Researcher: The target is a ubiquitin-like domain-containing protein from Nepetoideae.

Target sequence: MASESPADATDDRIRVMMESPTADYYIVLKETSKVEVLMESVRKRWGPEYFTLHHGSQLMESHKKLTAYNVRDGSVIKVSYFAEFP

Starting minibinder: GSRRYSPEEIAEILARNGLRTAARILLEIAKRAPVPKSREGKHRFTREDLERLKKAKIGVILDPDGIFYIFSPRRGKWFEVDVSKGEIRLLN

Co-folded model of the target and the binder:
């Protein structure tokens, strides 16, 4: 019955603050999540416009995990928004 | 000198460099109350601001610290604008 251990719920959830041009907000997710999860949250707020994510000085790539950028609980991710030329 | 530029003075500099629409939008943003947070004093972009810039074909980057980067086609370079410090400079 209770054969599943806490290890199956390897919940490494962290809370990340998104500092964006329109608002600051939090996202709770696993630290093993891909950066794409953060990008989707931005797209839901801004639409499909071009933007970049940074943790400190590191430009984040969508297919990499948050751990690749040393993102921890309480980390701040800076969002920079671009208005494209035609 | 040692002085800071007001938002109006920054807008005039931008306008003299062919960025009249950006100057107008910047003034509107600067006149709105900043959103107080743990990082007090930040100015915020709205979706309407973005749409106006997109329609005007203005290259803009707004970072979360309230610094504006505005491309000047006339100069072929970017202006960096920090309204809270009253600073504007041309980047290489």

Modeller: The structures and the effects on binding discussed here are all computed predictions, not measurements.

Researcher: The first candidate makes the binder edits R39N and R44W. What do those arginines do?

Modeller: R39 forms salt bridges with target E19 and D24. R44 also pairs with target D24, rests against T22 and hydrogen-bonds to the S20 backbone. Replacing both is predicted to diminish binding. The candidate has no reliable bound position, so its contacts are unknown, but removing two positive charges beside an acidic patch is a plausible cause.

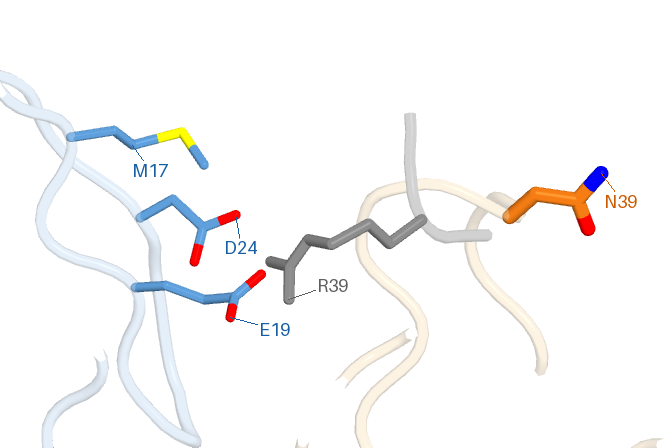
Binder edit R39N near target M17, E19 and D24, with the old side chain gray, the new one orange and target residues blue. Here and below, any dashes link polar atoms that lie close in one sampled model; a bond that most other predictions lack is treated as absent in the text.

Researcher: Back on the starting design, what about P64N?

Modeller: Binder P64 sits in a loop against target E19, S20 and K78. Asparagine there is predicted to diminish binding. Its placement is uncertain, though a polar amide may be awkward to accommodate in this spot.

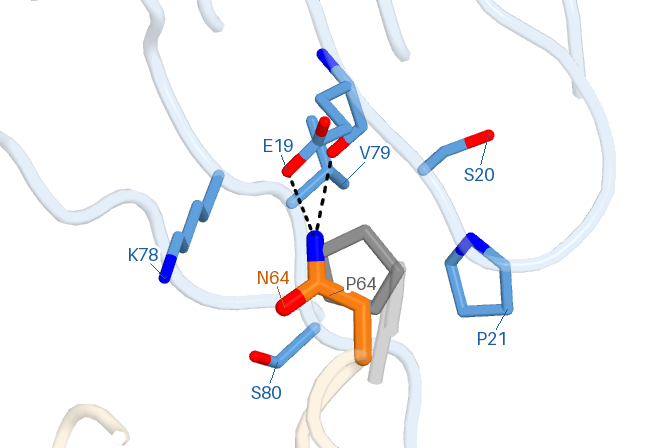
Binder edit P64N beside target E19 to P21 and K78 to S80.

Researcher: And L50D with D65E?

Modeller: L50, in the binder's third helix, lies against target W46 and Y81. Loop residue D65 pairs with target K78, close to the like-charged E19. These edits are predicted to diminish binding, and no dependable complex emerges. Burying aspartate against aromatic rings is probably costly, although D65E could contribute.

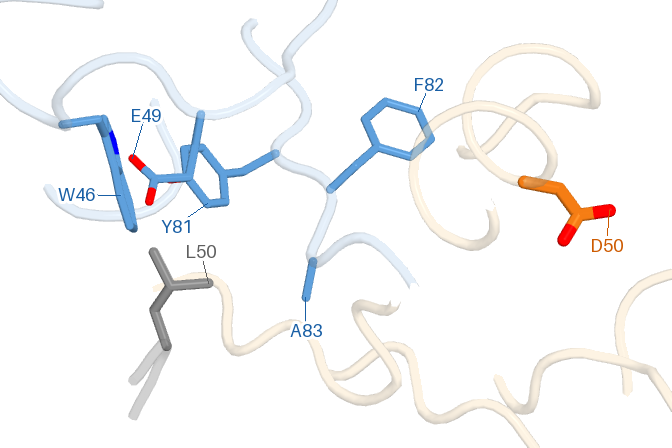
Binder edit L50D, overlaid on the earlier design's pose, near target W46, Y81 and F82.

Researcher: How do R44T and F45L fare?

Modeller: In that same helix, R44 reaches target S20, T22 and D24, while F45 touches target P21 and shares a backbone hydrogen bond with it. The pair is predicted to diminish binding, so the starting design remains the current lead. The new contacts are unresolved; the smaller side chains may cover this target loop less well.

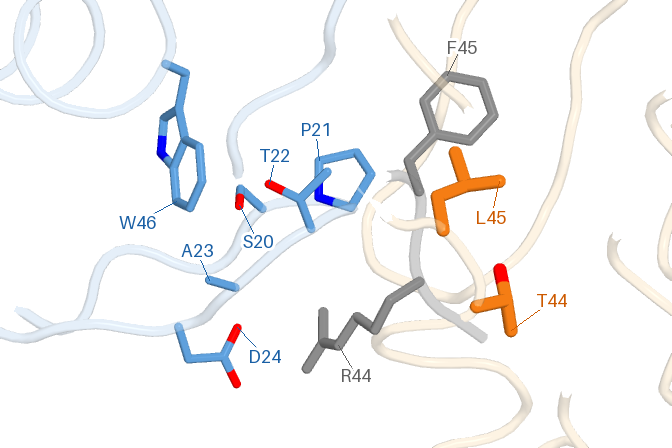
Binder edits R44T and F45L with target S20 to D24 and W46.

Researcher: What happens with K37H and P64A?

Modeller: Both lie in binder loops. K37 has no consistent partner, and P64 meets target E19, S20 and K78. This candidate is predicted to boost binding and becomes the current lead. H37 grazes target D24, while A64 keeps proline's contacts and adds a backbone hydrogen bond with target V79. Alanine has the backbone NH that proline lacks, and it may fit where the larger asparagine does not. Still, this comparison cannot separate the two edits.

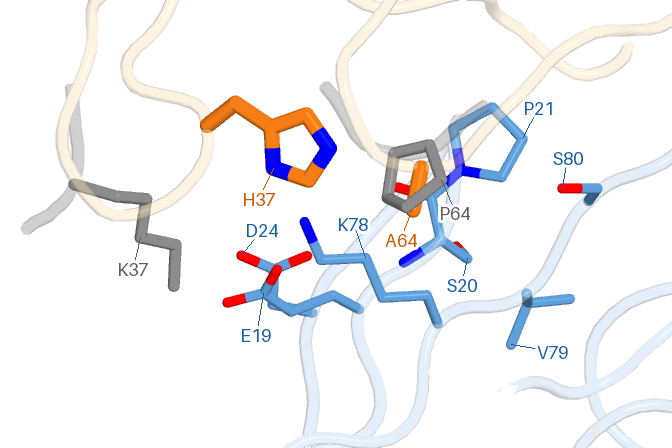
Binder edits P64A and K37H with target E19, S20, D24, K78 and V79.

Researcher: With those carried forward, what do R39Q and R44Q do?

Modeller: Here binder R39 pairs with target E19, and R44 pairs with target D24 while contacting S20, T22 and A23. The glutamines are predicted to diminish binding sharply. No trustworthy pose results, but glutamine cannot form salt bridges, so lost charge attraction is again a reasonable guess.

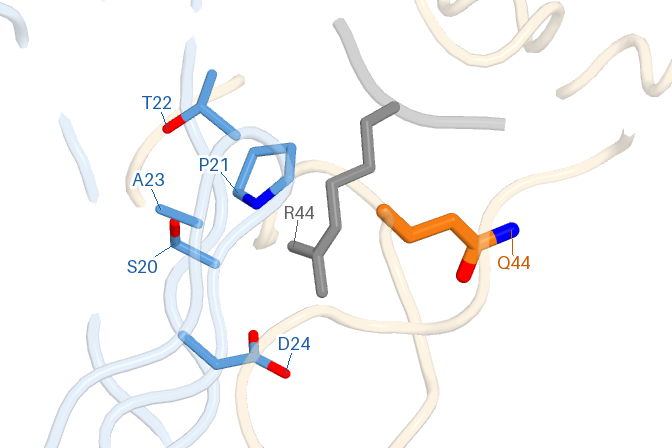
Binder edit R44Q, superimposed on the earlier design's pose, beside target S20 to D24.

Researcher: Suppose the edits are H37N and D63W.

Modeller: Binder H37 only brushes target D24, and D63, on the first strand, lightly touches target P21, V79 and S80. Together the edits are predicted to diminish binding. The arrangement is uncertain; tryptophan may be too bulky so near the target's strand.

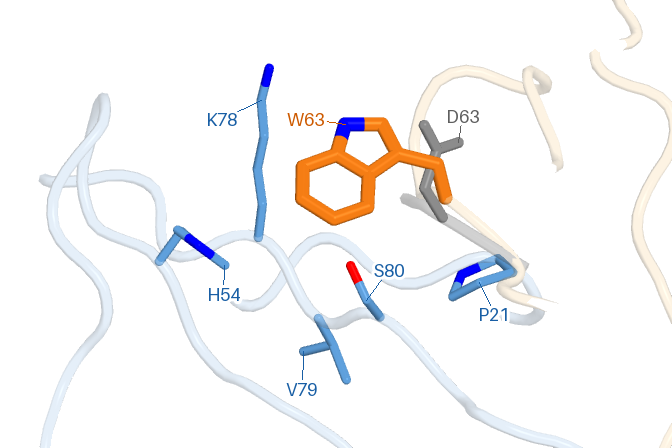
Binder edit D63W near target P21, V79 and S80.

Researcher: What about K57G with D65N?

Modeller: Binder K57 makes glancing contact with target E84, and D65 has its salt bridge to target K78. This combination is predicted to greatly diminish binding, with no clear docking. Asparagine should ease repulsion from target E19 but sacrifices the salt bridge, and glycine may loosen its loop. Either edit could be responsible.

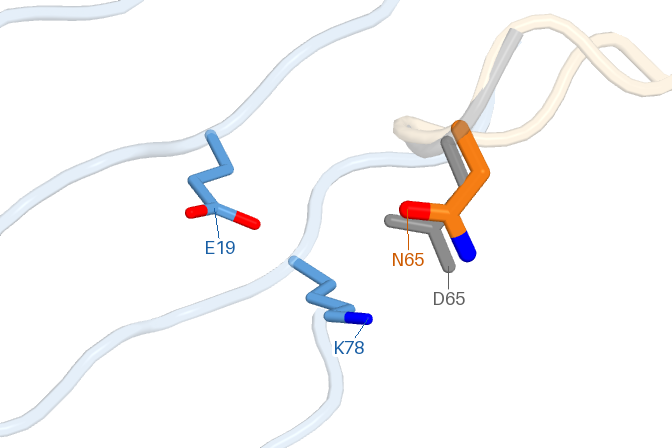
Binder edit D65N with target E19 and K78.

Researcher: How does a candidate with K54D and F71Y compare?

Modeller: K54, on the binder's third helix, forms a salt bridge with target E49 and touches A83. F71, on the second strand, leans on target P86. The edits are predicted to diminish binding by a wide margin. Their contacts cannot be assigned, but reversing the charge probably turns attraction to E49 into repulsion. The tyrosine's share is unknown.

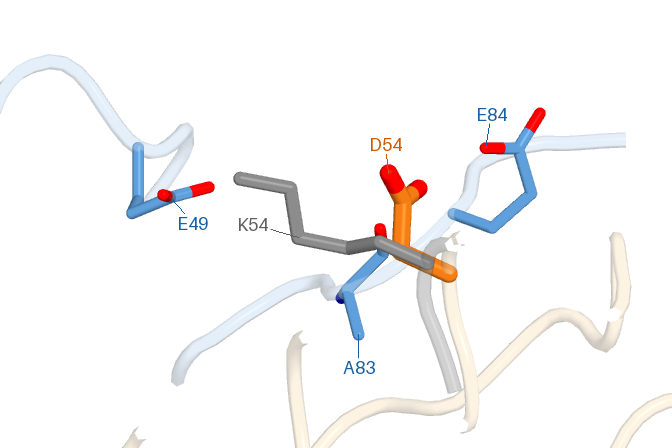
Binder edit K54D, placed on the earlier design's pose, near target E49, A83 and E84.

Researcher: And H37N paired with V60L?

Modeller: Binder H37 skims target D24. V60, on the first strand, rests on target A83 and makes backbone hydrogen bonds with A83 and E84. The prediction is that these edits diminish binding, and the pose is unsettled. Leucine favors strands less than the beta-branched valine, which might matter, but H37N could also be at fault.

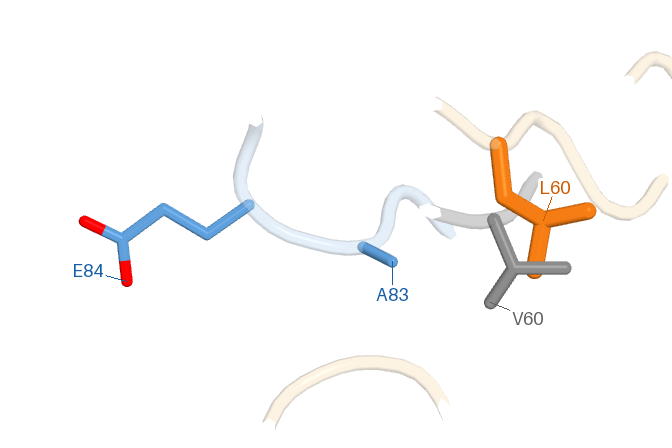
Binder edit V60L beside target A83 and E84.

Researcher: What does T46A do?

Modeller: T46 is in the binder's third helix and has no lasting contact with the target. Alanine is predicted to diminish binding substantially. The candidate cannot be placed with confidence, and the contacts do not explain the result.

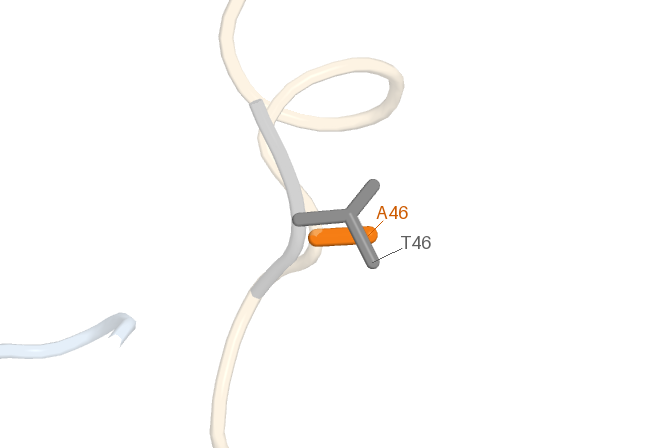
Binder edit T46A, with no target residue close enough to be drawn.

Researcher: What if E51I accompanies K54D?

Modeller: Both binder residues lie near target E49, E51 as a like charge and K54 as a salt-bridge partner. Changing them is predicted to strongly diminish binding, leaving no credible pose. Any relief from removing E51 may be outweighed by putting a new negative charge at 54.

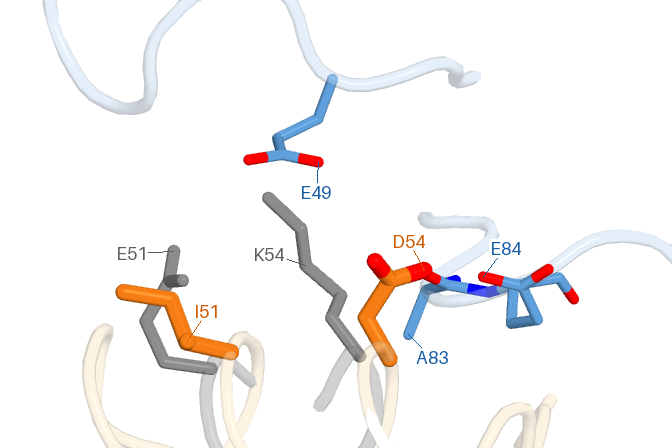
Binder edits K54D and E51I, overlaid on the earlier design's pose, with target E49, A83 and E84.

Researcher: How about D65A and F71S?

Modeller: Binder D65 pairs with target K78, and F71 contacts target P86. These edits are predicted to diminish binding severely. The geometry is unclear, but alanine cannot keep the salt bridge and serine offers little nonpolar surface, so both may cost something.

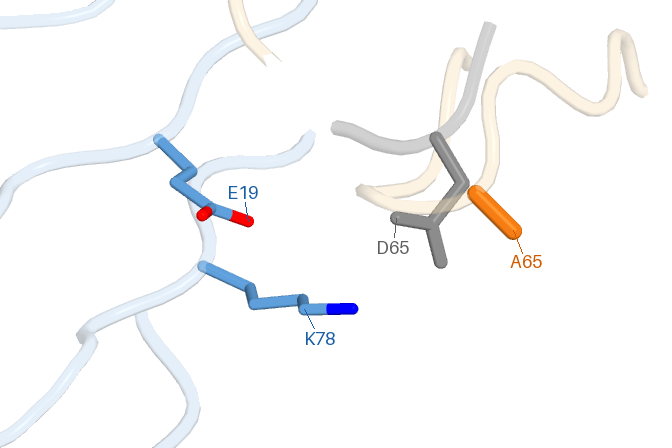
Binder edit D65A, set onto the earlier design's pose, near target E19 and K78.

Researcher: What comes of V60I with L62E?

Modeller: These binder strand residues bond backbone to backbone with the target, V60 with A83 and E84, and L62 with Y81. L62 also covers target P21. The candidate is predicted to greatly diminish binding and lacks a reliable pose. Isoleucine is a conservative swap, so a charge against the nonpolar P21 is the likelier cause, though neither edit is isolated.

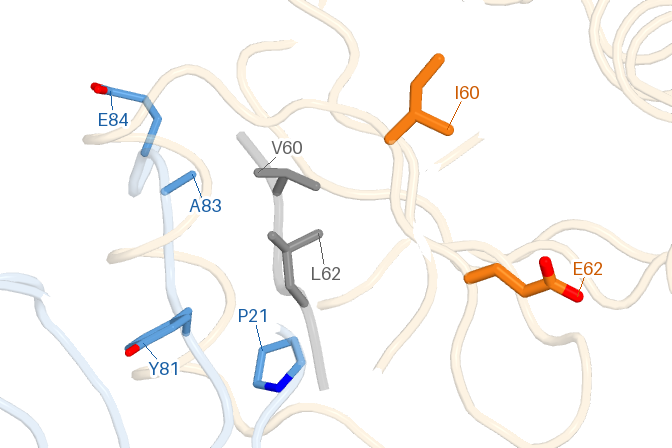
Binder edits L62E and V60I, superimposed on the earlier design's pose, with target P21, Y81, A83 and E84.

Researcher: The current lead still carries just K37H and P64A. What does L50F do to it?

Modeller: In this design, binder L50 rests only against target Y81. Phenylalanine is predicted to boost binding, and the edit is kept. F50 reaches target W46, P48, Y81, F82 and A83. Its larger ring probably fills this nonpolar, aromatic patch better, which also fits the setback for the candidate with aspartate here.

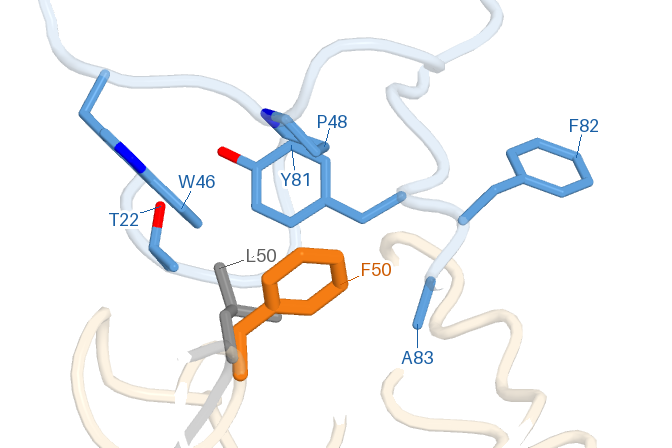
Binder edit L50F among target W46, P48, Y81, F82 and A83.

Researcher: On that background, what about G41E and T46A?

Modeller: In the binder's third helix, G41 has no stable target contact, and T46 now just grazes target T22. The pair is predicted to boost binding greatly and joins the current lead. A46 nestles against target P21 and T22, while E41 finds no steady partner. Binder H43 gains a hydrogen bond to the target's S20 backbone and contacts with T22 and A23. Meanwhile, binder R44 loses its salt bridge to target D24, and F45 loses its backbone bond to target P21.

The helix seems to settle differently against the target. Since T46A alone fares so poorly on the earlier design, alanine's value probably depends on E41, F50 or both.

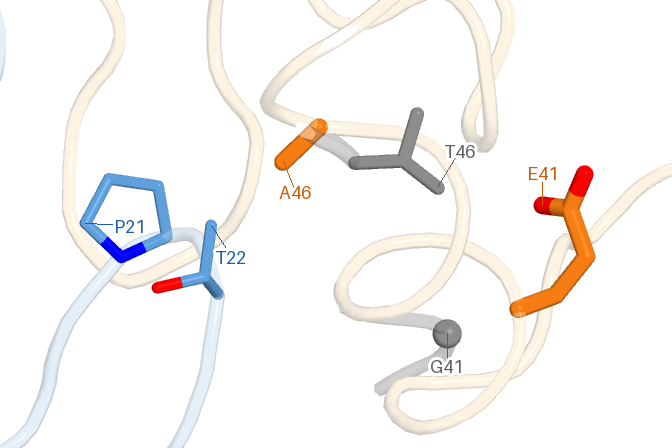
Binder edits T46A and G41E with target P21 and T22.

Researcher: What is the effect of A64P?

Modeller: Binder A64 touches target E19, S20 and K78 and has the backbone bond with V79. Restoring proline is predicted to diminish binding steeply, so alanine stays. Proline keeps the packing but loses that bond. Elsewhere, binder A46 loses contact with target T22, and binder F50 with target W46. This single edit supports alanine's importance, likely because its backbone bond helps seat the wider interface.

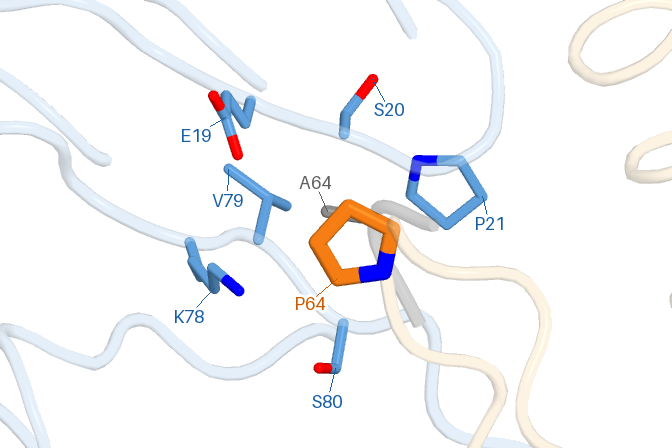
Binder edit A64P beside target E19, S20, K78 and V79.

Researcher: Which design comes out best overall?

Modeller: The one carrying K37H, G41E, T46A, L50F and P64A. Together these edits are predicted to boost binding greatly over the start, and the interface is modelled with confidence.

Final sequence: GSRRYSPEEIAEILARNGLRTAARILLEIAKRAPVPHSREEKHRFAREDFERLKKAKIGVILDADGIFYIFSPRRGKWFEVDVSKGEIRLLN

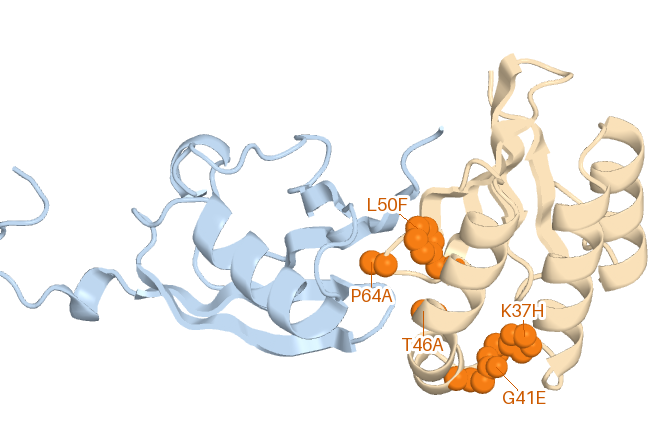
The whole final complex, with the target pale blue, the binder pale orange and side chains that differ from the start as orange spheres.

Researcher: So what does this target want from a binder?

Modeller: The predictions favor backbone pairing along the target's strand, with binder V60, L62 and A64 bonding to target A83, Y81 and V79. That stretch appears to suit nonpolar side chains, with alanine preferred at 64. On the binder's helix, they favor an aromatic ring at 50 against target W46, Y81 and F82. With E41 and F50 present, a small A46 and the hydrogen-bonding H43 cover the target's P21 and T22 loop. Complementary charges complete the site: binder R39 with target D24, K54 with target E49, and D65 with target K78.

They disfavor proline or asparagine at binder position 64, and T46A without its accompanying edits. On the weaker evidence of paired edits, they also argue against acidic residues at 50, 54 or 62, and against removing the charges at 39 and 65.